# Side-chain swaps in a minibinder against a CheY-like receiver domain

The starting design was a 72-residue minibinder that laid its first and third helices against a CheY-like receiver domain-containing protein from Sphingomonadales. Every structure and every verdict on binding came from computation, not measurement.

Target: MHVLIIEDEPLIAMSIQDALEDAGATSFHIVENEADAVMSARDHRPGFITSDVQLKQGTGPAAVRTIRHELGEIPVIFVTATPERCIPCDPPGSVLAKPFANDDLGRAFREALAA

Starting design: QRLPPEDMEIFRRILKRVRKRAIAEDVPDLPALFRETAEEVAREHGVSAARFEGFRQDVADFVREQVAAARR

Backbone model:
Amino acid sequence: MHVLIIEDEPLIAMSIQDALEDAGATSFHIVENEADAVMSARDHRPGFITSDVQLKQGTGPAAVRTIRHELGEIPVIFVTATPERCIPCDPPGSVLAKPFANDDLGRAFREALAA
Amino acid sequence: QRLPPEDMEIFRRILKRVRKRAIAEDVPDLPALFRETAEEVAREHGVSAARFEGFRQDVADFVREQVAAARR
Repeated sequence: MHVLIIEDEPLIAMSIQDALEDAGATSFHIVENEADAVMSARDHRPGFITSDVQLKQGTGPAAVRTIRHELGEIPVIFVTATPERCIPCDPPGSVLAKPFANDDLGRAFREALAA
Repeated sequence: QRLPPEDMEIFRRILKRVRKRAIAEDVPDLPALFRETAEEVAREHGVSAARFEGFRQDVADFVREQVAAARR
């Protein structure tokens, strides 16, 4: 499964990749902004997205809206320091609070795929 | 600060191994764990560990937070 990781903090992005690799994902692209997220998804449609909410350039929610509009439904986990602001998440997705344990991310990934 | 793509993959493997060891054991000196682990992984890939030294404190700080999150 190809995963798009939208995260502009490199150590967090690598830790997300590690957790999802351990959970069974096999292909990854890390992007740091909204525009690159949309371009990456066009080039290789992801089966799953993890996304920060706030980015230095753009937002994760805006990227997810554009990607889903163009490419159809894709499961999403939003990773955020302010998870209470994603109730409800718009666009819809699961939410994981920062800081997170890698096992919690792996569980959230498997649960999102099972739904 | 910036690594070539091939060194970034090696660095990711260093980070993964440091994190797993730090969670599995109570490691008091995370900067030392990073140095030792970077030497191991760099040797496995035929590169000098010196290129990763600049990240030592950032990795130690990040792993400390990861360990705390895993134990909450």

On binder helix 1, Met8, Phe11 and Leu15 gathered around target Met14, the latter two also reaching target Leu11. Binder Arg12 and Lys16 faced an acidic patch formed by target Asp18, Glu21 and Asp22. On binder helix 3, Phe62 covered target Leu11, Ile12 and Ser15, while binder Gln66 and Ala69 met the target loop carrying Phe100 and Ala101.

## 1. Positions 19 and 20

With glutamine in place of Arg19 and arginine in place of Lys20, the predicted interaction was essentially unaffected. Binder residue 19 traded contact with target Asn102 for a hydrogen bond to target Ser15, and Arg20 formed a salt bridge with target Asp22. These polar contacts brought no net gain, so the start remained the running best.

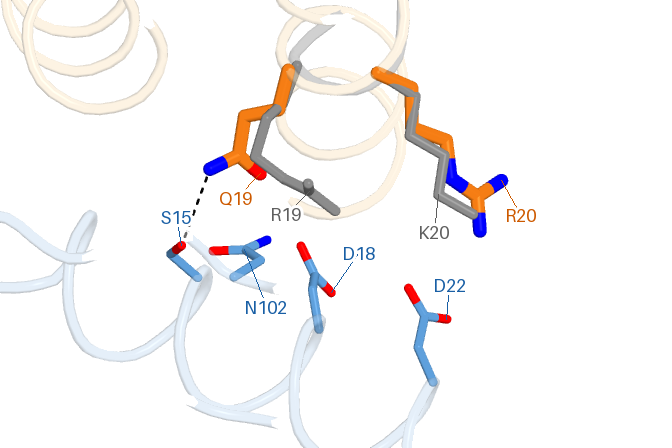
Glutamine in place of Arg19 and arginine in place of Lys20, with old side chains gray, new ones orange, and target Ser15, Asp18, Asp22 and Asn102 blue. Dashes in these pictures mark polar contacts in a single prediction; some don't hold up in repeat predictions, and the text doesn't count them.

## 2. Positions 11 and 12

The mutant with isoleucine in place of both Phe11 and Arg12 showed greatly diminished predicted binding. Binder Ile11 no longer reached target Leu11, and uncharged Ile12 could not pair with target Asp18 and Glu21. The binder also shifted, and its Lys16 parted from target Glu21. Either swap could have been responsible.

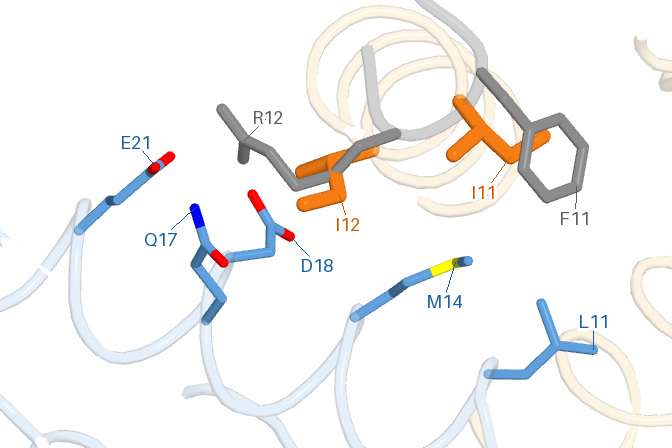
Isoleucine in place of binder Phe11 and Arg12, near target Leu11, Met14, Asp18 and Glu21.

## 3. Positions 12, 20, 58 and 62

When lysine stood in place of Arg12, alanine of Lys20, threonine of Asp58 and methionine of Phe62, modelled binding was severely compromised. The binder could not be placed reliably on the target, so no contacts were available to explain the loss.

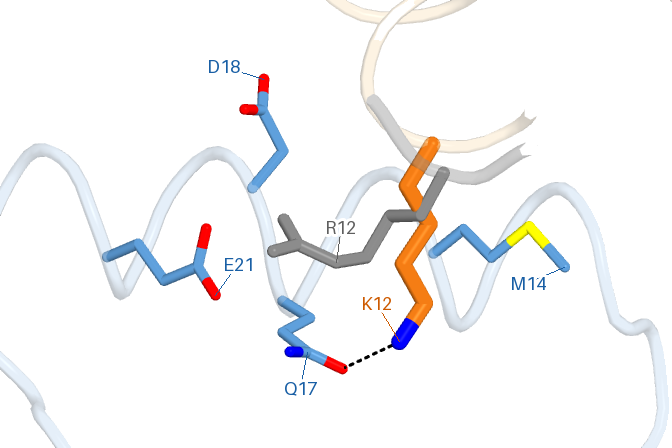
Lysine in place of Arg12, with target Met14, Gln17, Asp18 and Glu21.

## 4. Positions 12, 16, 19 and 69

With methionine in place of Arg12, isoleucine of Lys16, and leucine of both Arg19 and Ala69, the interaction was predicted to be disfavoured. Binder Leu69 spread across target Pro99, Phe100 and Ala101, but helix 1 lost its salt bridges to the acidic patch. Extra nonpolar contact apparently could not make up for the missing charge pairing.

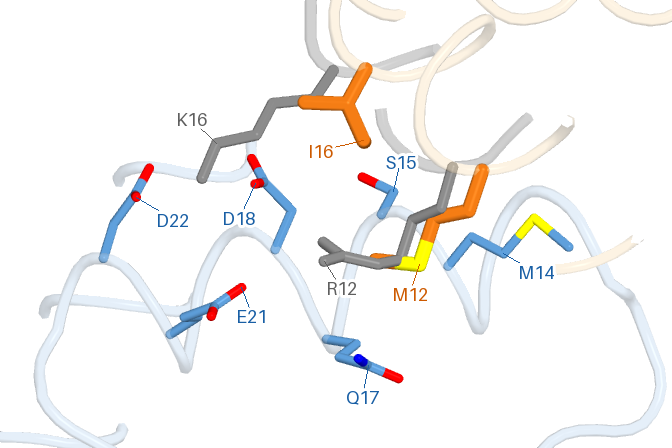
Methionine in place of Arg12 and isoleucine in place of Lys16, near target Met14, Asp18, Glu21 and Asp22.

## 5. Position 62

The mutant with histidine in place of Phe62 showed enhanced predicted binding and became the running best. The new ring still lay against target Leu11 and Ile12, but also hydrogen-bonded to the target's Ser15 and Leu11 backbone. Nearby, binder Glu65 met target Pro99, and binder Gln66 moved a hydrogen bond from the target's Phe100 backbone to its Asn102. This lone swap suggested that a compact ring with polar nitrogens suited the partly polar site better than a hydrocarbon ring.

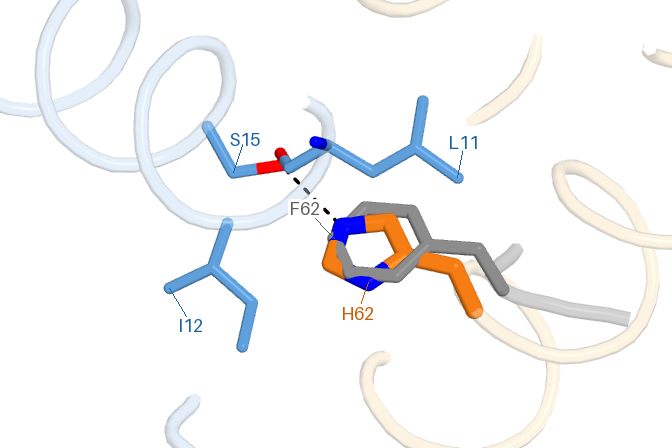
Histidine in place of Phe62, beside target Leu11, Ile12 and Ser15.

## 6. Positions 11 and 69

When leucine stood in place of Phe11 and valine in place of Ala69, computed binding improved, and both swaps joined the running best. Binder Leu11 kept hold of target Met14 but gave up target Leu11, while the branched Val69 extended its loop contact to target Pro99. Fuller coverage of the loop may have helped, though neither swap was tested alone.

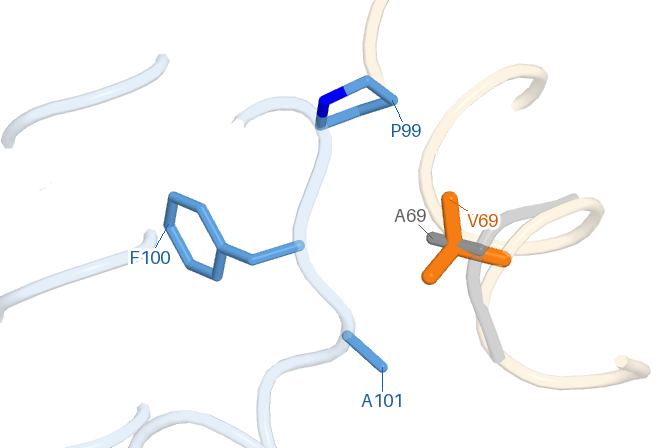
Valine in place of Ala69, beside target Pro99, Phe100 and Ala101.

## 7. Position 55

With glutamine in place of Phe55, the predicted interaction was little affected, and the swap was set aside. Neither side chain made lasting contact with the target.

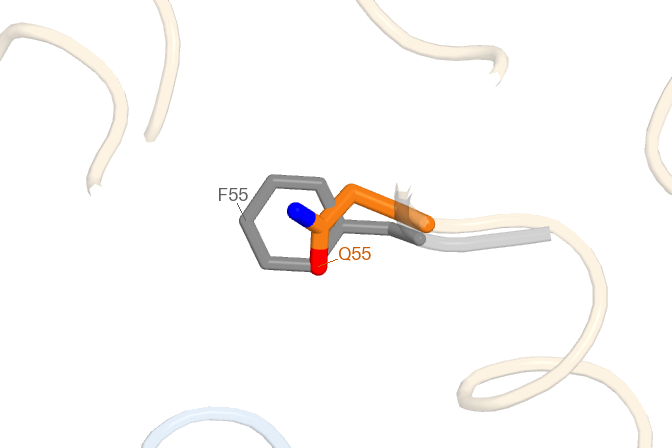
Glutamine in place of Phe55, with no target residue close enough to draw.

## 8. Position 65

In the mutant with methionine in place of Glu65, modelled binding was roughly preserved. Methionine settled against target Pro99, which glutamate had only grazed, while binder Arg19 lost its packing against target Asp18. The running best did not change.

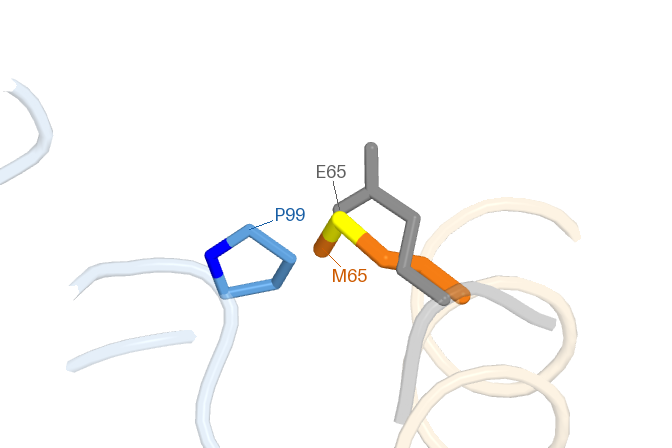
Methionine in place of Glu65, beside target Pro99.

## 9. Positions 19, 62, 65 and 70

When methionine stood in place of Arg19, tyrosine of His62, serine of Glu65 and leucine of Ala70, predicted binding was badly compromised. In the running best, Arg19 formed a salt bridge with target Asp18, which methionine could not supply. Binder Tyr62 kept the hydrogen bond to target Ser15 but not that to the target backbone, and binder Gln66 left the target's Ser15 and Asn102 for its Phe100 backbone. The disturbed polar network probably outweighed the new contact between binder Leu70 and target Ala101.

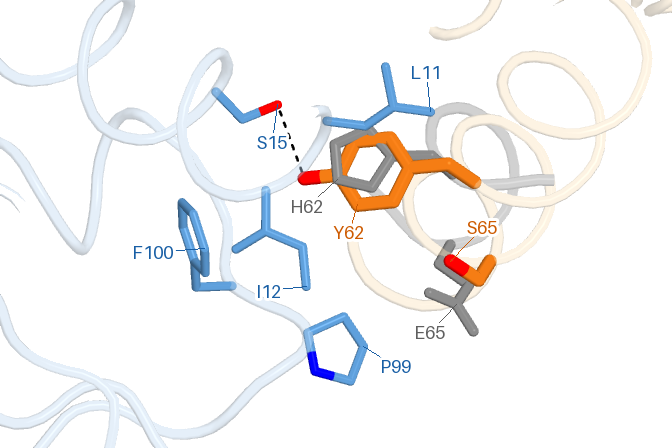
Tyrosine in place of His62 and serine in place of Glu65, near target Leu11, Ile12, Ser15 and Pro99.

## 10. Positions 16, 19, 20 and 70

With arginine in place of both Lys16 and Lys20, methionine of Arg19 and leucine of Ala70, the computed interaction was disfavoured. Binder Arg16 paired across the whole acidic patch, but Met19 again fell away from the target. Hydrogen bonds also vanished from binder His62 to the target backbone and from binder Gln66 to target Ser15, losses that may have outweighed the added pairing.

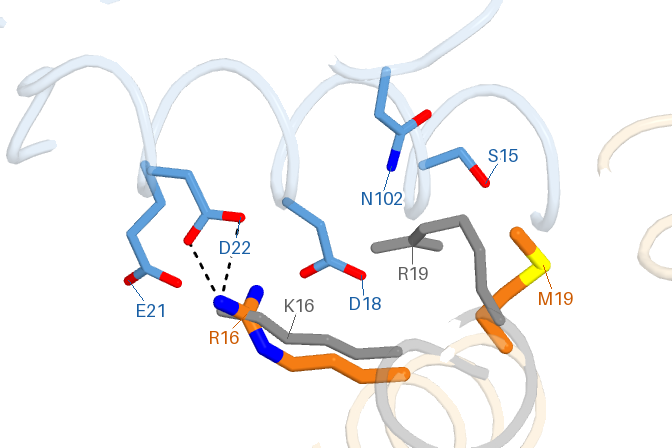
Arginine in place of Lys16 and methionine in place of Arg19, near target Asp18, Glu21, Asp22 and Asn102.

## 11. Positions 16 and 58

The mutant with serine in place of Lys16 and alanine in place of Asp58 roughly preserved predicted binding and was not carried forward. Binder Ser16 hydrogen-bonded to target Asp18 instead of bridging to target Glu21 and Asp22, and Ala58 stayed at the fringe of the interface. The salt bridges from position 16 therefore seemed dispensable.

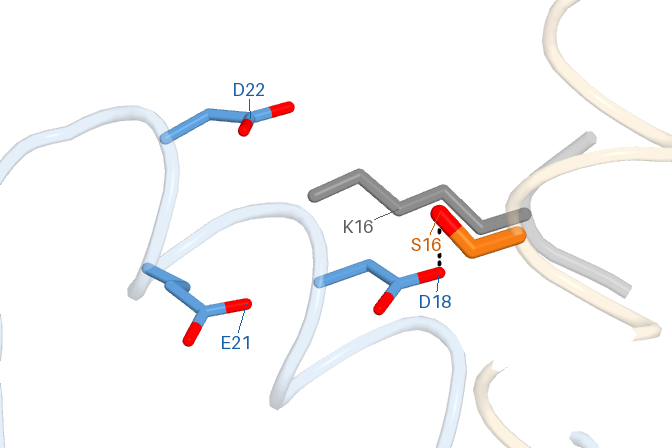
Serine in place of Lys16, near target Asp18, Glu21 and Asp22.

## 12. Position 66

When phenylalanine stood in place of Gln66, modelled binding was compromised. The ring rested on target Asn102 but could not reproduce the amide's hydrogen bonds to that residue and target Ser15. Binder His62 also lost its bond to the target backbone, and binder Arg19 left target Asn102. The position appeared to need hydrogen bonding more than bulk.

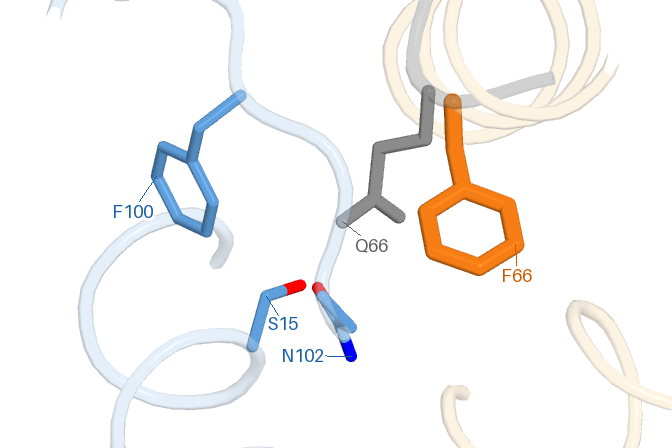
Phenylalanine in place of Gln66, near target Ser15, Phe100 and Asn102.

## 13. Positions 11, 19, 62 and 69

With phenylalanine in place of binder Leu11 and His62, asparagine of Arg19 and alanine of Val69, the predicted interaction was strongly disfavoured. This undid the swaps kept from steps 5 and 6, removing the histidine's hydrogen bonds and shrinking the loop contact. The short, neutral Asn19 also lost target Asp18 and Asn102, which may have deepened the fall.

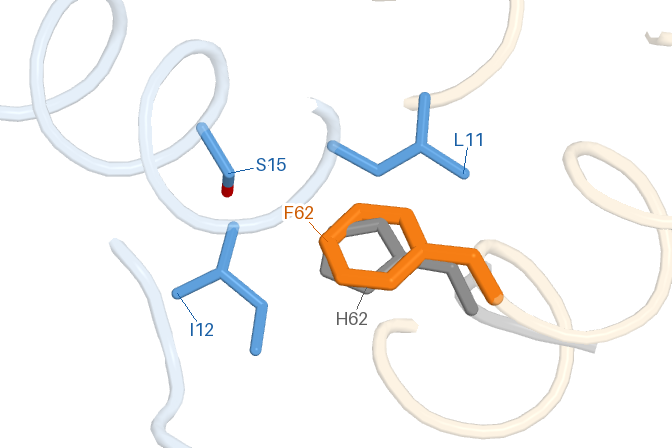
Phenylalanine in place of His62, beside target Leu11, Ile12 and Ser15.

## 14. Positions 12 and 58

The mutant with methionine in place of Arg12 and tyrosine in place of Asp58 showed sharply diminished computed binding. Binder Tyr58 gained a hydrogen bond to target Glu9 and leaned on target Leu11. Binder Met12 still lay along target Met14 and Gln17, but the salt bridges to target Asp18 and Glu21 were gone, and binder Lys16 lost target Glu21 too. The missing charge was the likelier cause.

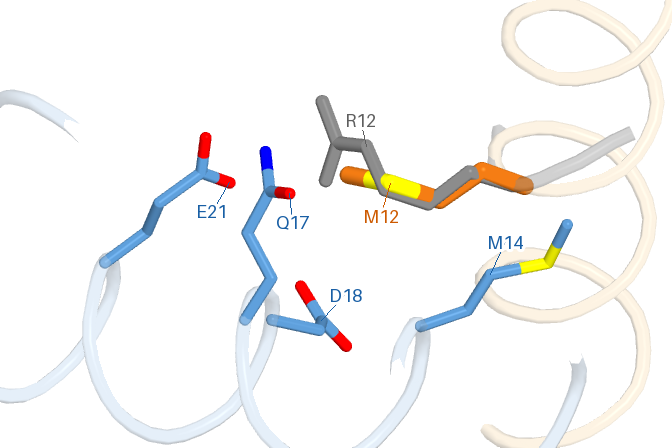
Methionine in place of Arg12, near target Met14, Gln17, Asp18 and Glu21.

## 15. Positions 16, 55, 58 and 69

When arginine stood in place of Lys16, glutamine of Phe55, proline of Asp58 and alanine of Val69, predicted binding improved, giving a new running best. Binder Gln66 added a hydrogen bond to the backbone of target Phe100. Yet Arg16 paired only with target Asp22, Ala69 gave up target Pro99, and binder Gln55 and Pro58 merely brushed target Leu11. The contacts did not clearly explain the gain, and no single swap could be credited.

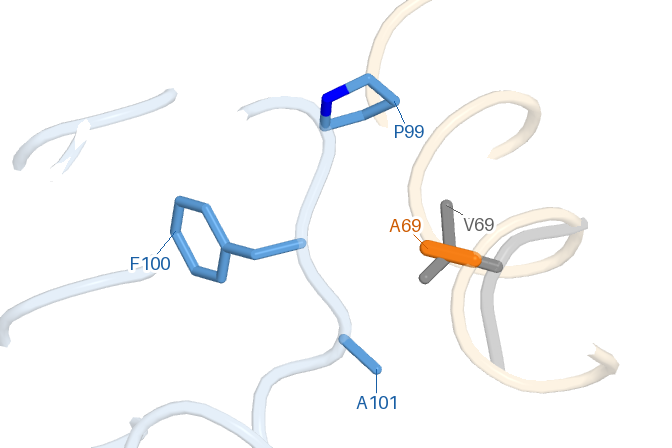
Alanine in place of Val69, beside target Pro99, Phe100 and Ala101.

## 16. Position 1

With serine in place of Gln1, the modelled interaction was practically unaffected, and the running best stood. Neither terminal residue held on to the target, and a new contact between binder Leu11 and target Leu11 made no evident difference.

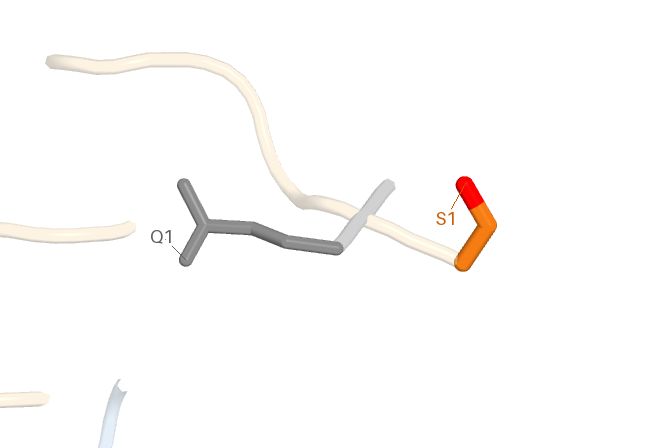
Serine in place of Gln1, with the old binder laid onto the new pose and no target residue close enough to draw.

## The resulting design and what the target favoured

The best design overall came from step 15: QRLPPEDMEILRRILRRVRKRAIAEDVPDLPALFRETAEEVAREHGVSAARFEGQRQPVADHVREQVAAARR

It carried leucine in place of Phe11, arginine of Lys16, glutamine of Phe55, proline of Asp58 and histidine of Phe62. Its predicted binding was far better than that of the start, and its interface was modelled with confidence.

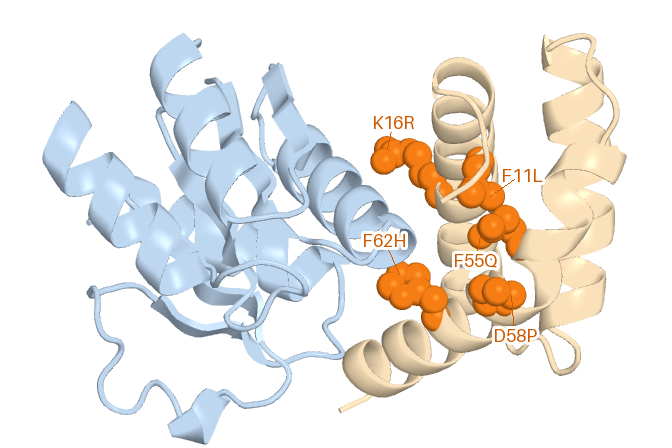
The final complex, with the target pale blue, the binder pale orange and side chains that differ from the start as orange spheres.

The predictions favoured a binder that combined nonpolar packing, positive charge and hydrogen bonding. Binder Met8, Leu11 and Leu15 covered target Met14, and binder Val59 met target Leu11. Arginines at binder positions 12 and 19 engaged the acidic patch. Every variant lacking Arg12 fared worse, even one with lysine, although each carried other swaps. Position 19 tolerated glutamine alongside Arg20, whereas leucine, methionine and asparagine appeared there only in poorer designs.

The clearest evidence, from single swaps, favoured histidine at binder position 62 and glutamine at 66, both hydrogen-bonding to target Ser15. Position 16 was more forgiving, and either alanine or valine served at 69. The predictions argued against phenylalanine at 62 or 66, and against trading the positive charges of helix 1 for nonpolar bulk.